A minibinder against a UPF0033 domain from Anaerolineaceae

A proline, just after a cysteine, marks the place where a loop of the target turns into a helix. That helix and a second one form most of the site, a surface of nonpolar side chains interspersed with charged ones. The target is a UPF0033 domain-containing protein from Anaerolineaceae, and the binder is a helical minibinder of 90 residues. Nothing here has been assayed: all structures and all effects on binding are a model's predictions.

Target sequence: MSFDSFDAEQDCLGLSCPMVLLKTRSAMKKLEVAQVLKMVTTDPNAVLDVEAWTSGLGHELLGCEQDGDIFTFFIRKNR

Starting binder: SRRERELRRFEREFERALRLLISDPELLRRNRRRVRREARENFREGRREGHSPFDILLTILISVLRALLGLSFEEAERRADEAAREVMGQ

Folding the sequences together gives this model.
Amino acid sequence: MSFDSFDAEQDCLGLSCPMVLLKTRSAMKKLEVAQVLKMVTTDPNAVLDVEAWTSGLGHELLGCEQDGDIFTFFIRKNR
Amino acid sequence: SRRERELRRFEREFERALRLLISDPELLRRNRRRVRREARENFREGRREGHSPFDILLTILISVLRALLGLSFEEAERRADEAAREVMGQ
């Protein structure tokens, strides 16, 4: 369900903060409320930051998956 | 060049914002060289990717505040947004 249900993708492989945050914020601005962003990154520090800023911005982190060094986040725009 | 003028403007704005945000002069002095270098690198990359100078500055300041002051994301964003708007005249 969460893996097949998204409206946009954001590739952040090989990037570190703050670039992951910058690109993810930009991608979220382009969505409508209720739409879902799939974001992929290799930065383990992103795991801590993504949950914090999704909550802080009023969005919802639907899920996080890890496959080796690749982390995948599904973020729903709530505001 | 246009790119070089834009980078120099960003650097001045970033330095001004740091001074507004970080009152501990020793903390700022210990970290200034590193955060400026990282900010330059991120600004160049963000512009190459088509992001606005404001969004780049805001995001870099948030990261710096969280790393140096340990602020929550919400507080870092609030302070960074205020400083970015001040130094860029927005």

In the starting model, N42 and E45 of the binder's second helix lie against the target's M19, with N42 also touching the proline, P18. Binder H51, in a loop, meets target L22 and K23. On the third helix, T59 covers target P18, L21 and L22, and S63 adjoins P18. On the fourth, F73 rests among target L21, A52, W53 and L57. Salt bridges join binder E49, D55, R66 and E77 to target K23, K29, D49 and R25, respectively. Each variant is made from the current lead, initially this design, and compared with it.

1. With E45P, the predicted association of the binder with the target deteriorates sharply. The original glutamate lies against target M19, whereas the variant cannot be placed on the target with confidence. Proline lacks a backbone amide hydrogen and strains a helix, so the likely cause is distortion of the second helix, which also bears N42 and E49. The substitution is dropped.

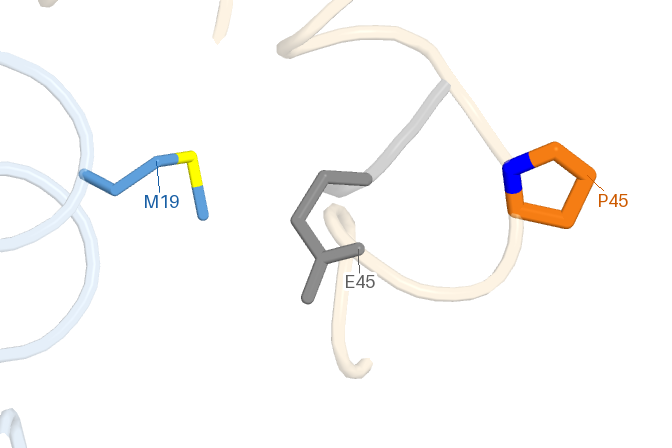
E45P near target M19, with the variant laid onto the earlier design's pose; in the close-ups the old side chain is gray, the new one orange and the target's residues blue. Only one of the repeated predictions is pictured each time, with dashes for its possible hydrogen bonds; the description keeps to bonds found in a majority of the models.

2. Once E45K/R66L is made, the binder is expected to grip the target more loosely than the current lead does. Lysine at binder position 45 still touches target M19, but leucine at 66 gives up the salt bridge to target D49 and finds no lasting partner. The lysine also brings positive charge toward a helix that already carries the target's K23. Either change could contribute, and neither is kept.

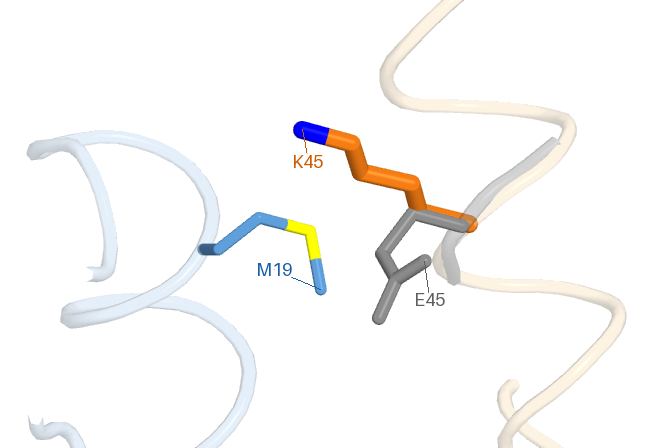
E45K beside target M19.

3. For E74M/E77D, the computed verdict is neutral. On the binder's fourth helix, M74 settles against target G56, which the glutamate only grazed, and D77 preserves the salt bridge to target R25 despite being one methylene shorter. The ion pair apparently tolerates either acid, while the closer contact with glycine brings no evident net benefit. The current lead stays.

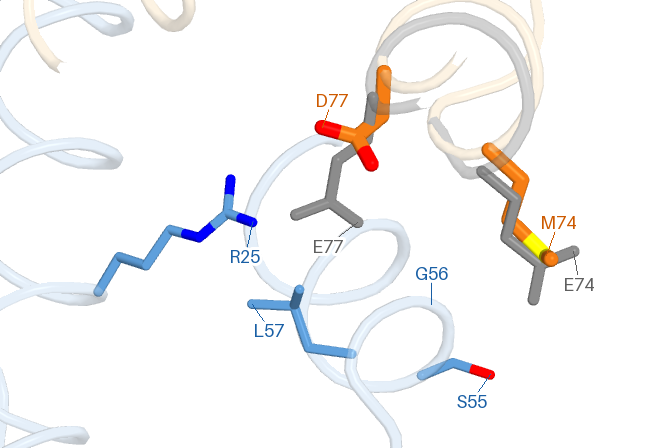
E77D and E74M with target R25, S55, G56 and L57.

4. Against the current lead, E45D/H51V/I62M/F73A is predicted to bind more weakly. No reliable arrangement of the complex emerges, so only the former contacts can guide an explanation. F73A removes the ring that lay among target L21, A52, W53 and L57, and H51V and E45D shrink the side chains facing target L22, K23 and M19. Binder I62 had only a marginal contact with target L21. Loss of nonpolar contact is a plausible cause, but it cannot be assigned to one position, and the set is discarded.

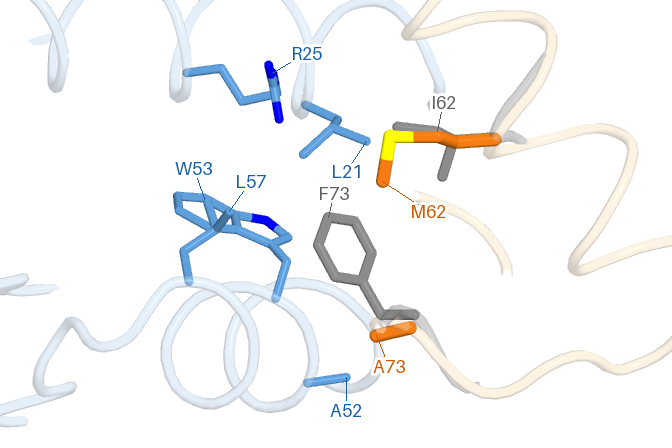
F73A and I62M near target L21, R25, A52, W53 and L57, with the variant laid onto the earlier design's pose.

5. Engagement of the target by the I60V variant persists essentially unchanged in the model. Both side chains merely brush target P18 from the binder's third helix, and elsewhere binder N42 loses its contact with target M19. Position 60 seems peripheral enough for the removal of one carbon to matter little. The isoleucine is retained.

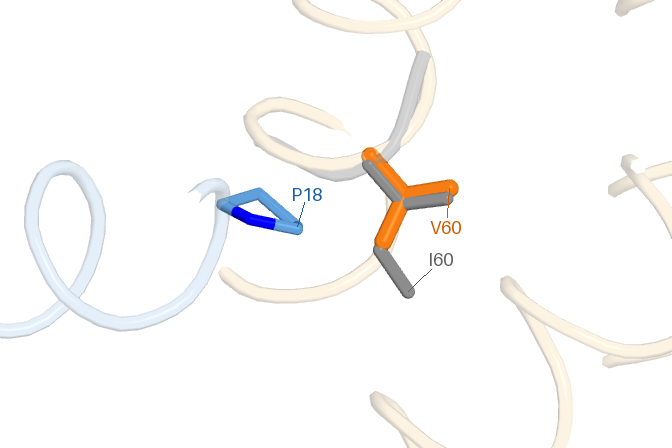
I60V beside target P18.

6. With E45M/R66Y, the modelled association improves. Binder M45 takes over the contact with target M19, replacing a charged side chain with a flexible, nonpolar one that should suit a methionine partner. Y66 gives up the salt bridge to target D49 and only skims D49 and A52, while binder S63 eases away from target P18. Since this bridge is also absent in variant 2, it is evidently dispensable in at least one setting. The methionine is the more obvious chemical explanation, though the two substitutions are not tested apart. This variant becomes the current lead.

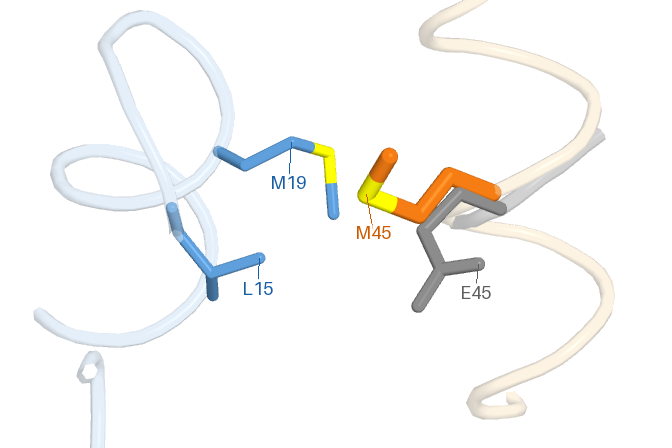
E45M with target L15 and M19.

7. Once R32I/N42H is made, the predicted grip is looser than that of the current lead. Binder position 32 has no persistent contact with the target in either form, and H42 touches target P18 and M19 just as the asparagine does. The contacts therefore leave the loss unexplained. The ring may fit less comfortably beside the proline, or the isoleucine may affect the binder's own second helix. Neither is adopted.

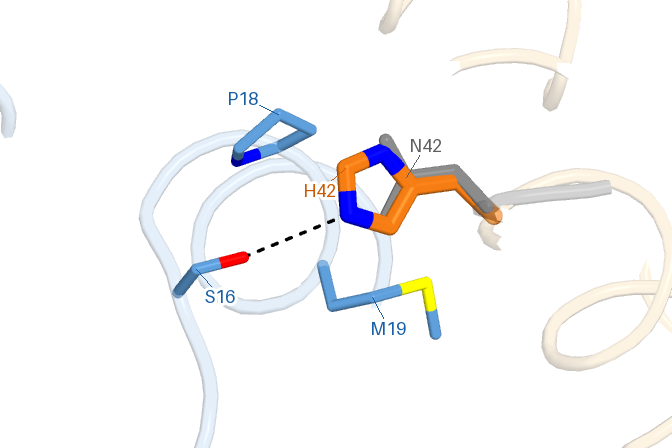
N42H with target S16, P18 and M19.

8. For N42D/L58N/F73L/E74D, the computed verdict is a large loss. Binder D42 keeps target P18 but loses M19, and N58 stays at the fringe of target R25, like the leucine before it. L73 meets target A52 and W53, as F73 does in the current lead, and D74 moves up against target G56. Binder T59 even gains a hydrogen bond to R25, and E77 a contact with target L57. Little in these contacts accounts for so large a fall, although leucine may fill the space beside W53 less well than an aromatic ring. The current lead is unchanged.

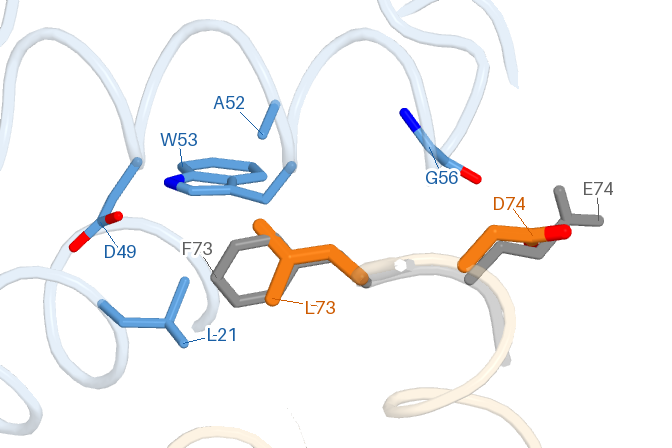
F73L and E74D with target L21, D49, A52, W53 and G56.

9. Relative to the current lead, D55E/L58K/Y66I/F73Y is predicted to be much weaker. Its position on the target is uncertain, so no new contacts can be described. L58K puts a positive charge where the leucine approached target R25, and F73Y adds a hydroxyl to the ring lying against target A52 and W53. D55E lengthens the partner of target K29, while Y66I alters a residue with only slight contacts. Charge repulsion and burial of a polar group are both reasonable suspects. All four substitutions are set aside.

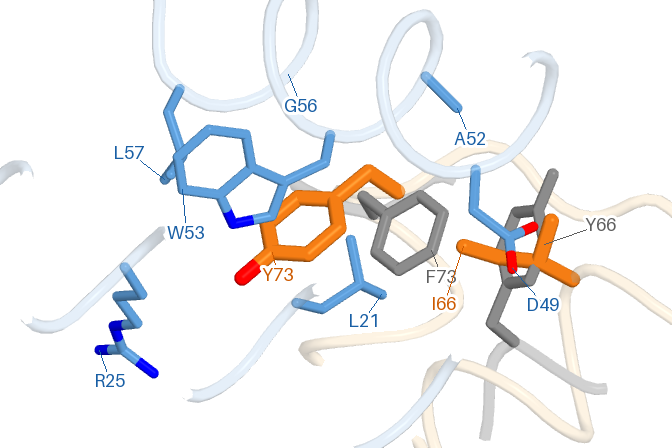
F73Y and Y66I with target L21, R25, D49, A52, W53, G56 and L57.

10. Engagement of the target by the L58D variant intensifies in the model. Where leucine on the third helix scarcely reached target R25, aspartate forms a salt bridge with it. Binder T59 also gains a hydrogen bond to R25, and E77 comes against target L57. Those secondary contacts appear in variant 8 as well, where position 58 holds the uncharged asparagine, so the new ion pair is the likelier source of the gain. The benefit belongs to a single substitution, and L58D is carried forward in the current lead.

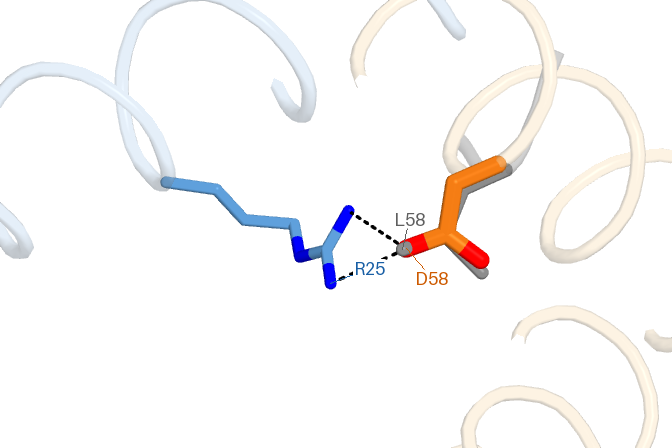
L58D beside target R25.

11. With M45H/E49P/S63R/E77K, the predicted association deteriorates severely. The model offers no dependable binding geometry. E49P removes the partner of target K23 and puts proline in a helix, and E77K reverses the charge of a residue paired with target R25. S63R introduces a long side chain close to target P18, and M45H makes the contact with target M19 more polar. Any of these could be damaging, and none is retained.

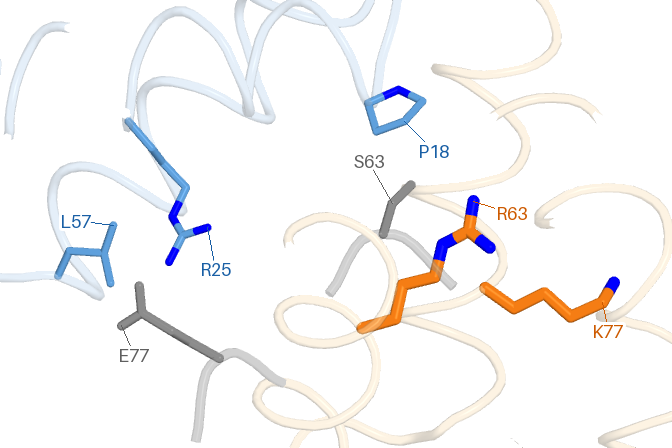
E77K and S63R near target P18, R25 and L57, with the variant laid onto the earlier design's pose.

12. Once M45L is made, the binder is expected to hold the target about as tightly as the current lead does. Leucine lies against target M19 just as methionine does. This suggests that position 45 calls for a nonpolar side chain of about this size, with no particular need for sulfur. M45 stays in place.

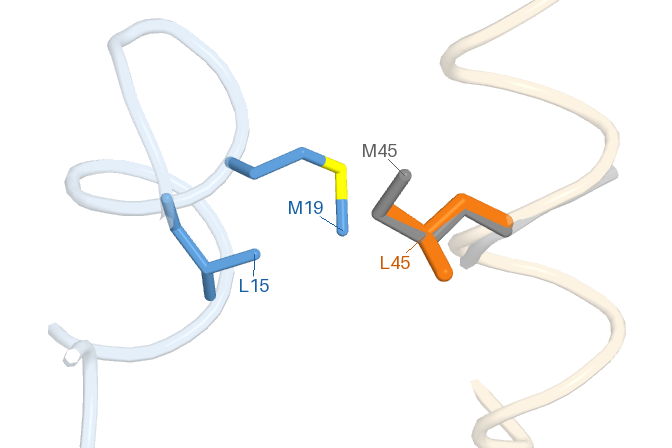
M45L with target L15 and M19.

13. For N42Y, the computed verdict is a heavy loss. The tyrosine still touches target P18 and M19, so the identity of its partners does not explain the result. Histidine at this position also accompanies a loss, in variant 7, which suggests that the space beside the proline accommodates rings poorly. The current lead keeps its asparagine.

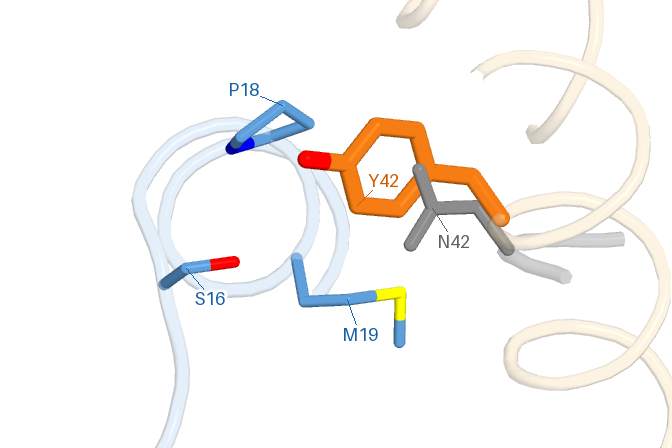
N42Y with target S16, P18 and M19.

14. Compared with the current lead, M45N/H51V/D55E/G70D is predicted to be far weaker. The complex has no well-defined arrangement. Binder position 45 loses its nonpolar surface for target M19, position 51 loses the ring that met target L22 and K23, and the acid facing target K29 grows longer. G70 makes no regular contact with the target, but glycine can allow a loop conformation that other residues resist. H51V and D55E each recur from an earlier unfavorable variant, though neither is isolated. The set is dropped.

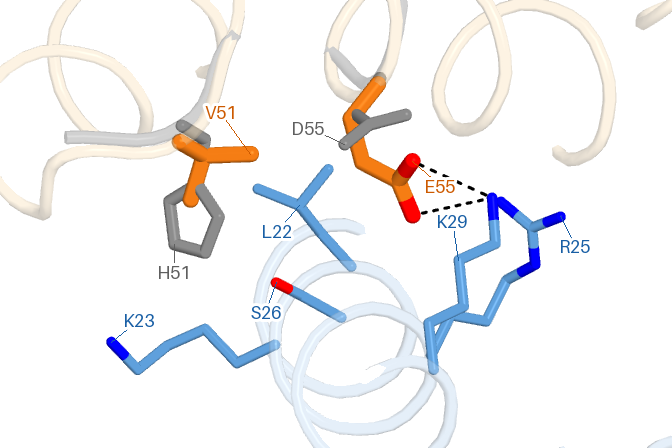
D55E and H51V with target L22, K23, R25, S26 and K29.

15. Engagement of the target by the T59W variant wanes steeply in the model. The threonine sits in the middle of the interface, against target L21 and L22 and hydrogen-bonded to R25, whereas the tryptophan variant has no trustworthy placement. The indole is probably too large for this position and holds the helices apart, besides removing the hydroxyl. T59 is kept.

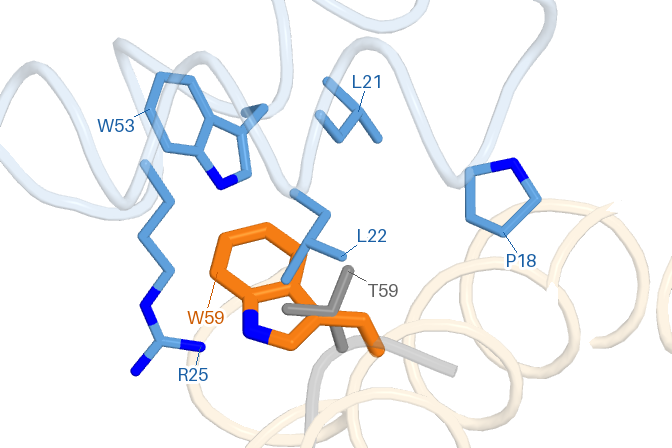
T59W with target P18, L21, L22, R25 and W53.

16. With N42S/H51W/D55Q/E77Q, the predicted association deteriorates greatly. The two glutamines give up the salt bridges to target K29 and R25: Q55 has no stable partner, and Q77 only grazes target G56. W51 lies against target R25 and S26 instead of L22 and K23, and S42 retains only light contact with target P18, M19 and L22. Although binder S63 regains target P18, the pattern suggests a shifted binder with poorer charge complementarity. The current lead stands.

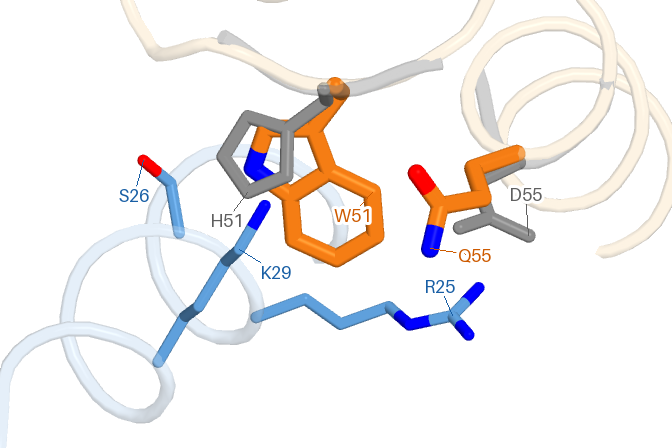
H51W and D55Q near target R25, S26 and K29, with the old binder laid onto the new pose.

17. Once N42D/S63A/A67H/E77L is made, the binder is expected to grip the target more tightly than the current lead does. D42 preserves the contacts with target P18 and M19, A63 lightly touches target C17 and P18, and H67 comes just within reach of target C17 and D49. L77 keeps the contact with target L57 but surrenders the salt bridge to R25, and binder T59 loses its hydrogen bond to the same arginine. Meanwhile, binder F73 extends its contacts to target L21, G56 and L57. With binder D58 still pairing with R25, better nonpolar packing may outweigh the lost polar interactions. No single substitution can be credited, particularly as N42D also occurs in the much poorer variant 8. All four are carried forward.

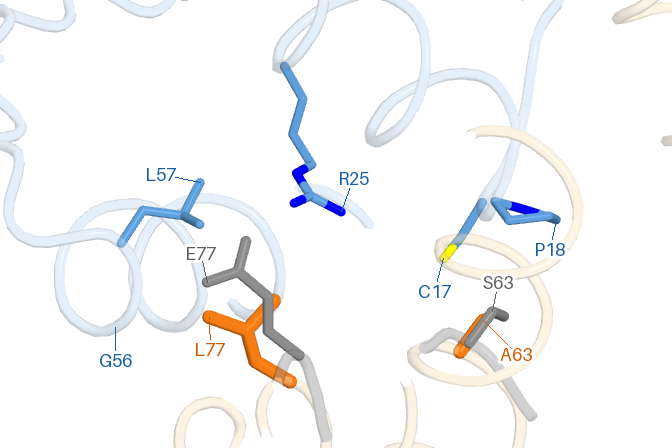
E77L and S63A with target C17, P18, R25, G56 and L57.

Variant 17 is the best design overall. It differs from the start by N42D/E45M/L58D/S63A/R66Y/A67H/E77L, its predicted binding is far better, and its interface is modelled with confidence.

Final binder: SRRERELRRFEREFERALRLLISDPELLRRNRRRVRREAREDFRMGRREGHSPFDILDTILIAVLYHLLGLSFEEALRRADEAAREVMGQ

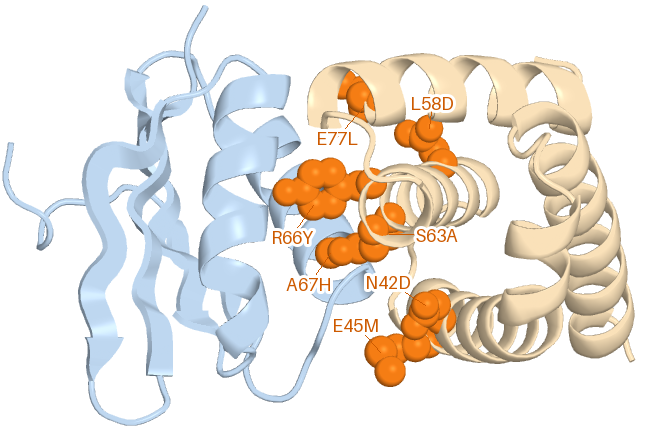
The whole final complex, with the target pale blue, the binder pale orange and the side chains that differ from the start shown as orange spheres.

For this target, the predictions favor a closely fitted nonpolar center bordered by acids. Binder position 59 suits a small residue such as threonine against target P18, L21 and L22, and position 42 a compact one, asparagine or aspartate, beside P18 and M19. Methionine and leucine serve about equally at 45, facing target M19. Phenylalanine at 73 covers the patch formed by target L21, A52, W53, G56 and L57, flanked by binder L77 and E74, and histidine at 51 covers target L22 and K23. Every variant that replaces F73 or H51 fares worse, though always with other substitutions present.

At the border, the favored design pairs binder E49, D55 and D58 with target K23, K29 and R25. The acid at 58 has the most direct support, while the original salt bridges from 66 and 77 can be given up alongside other changes. The predictions argue against proline in the second helix and bulky rings at 42 or 59, and, on less direct evidence, against positive charge facing R25 or the removal of several bordering acids at once.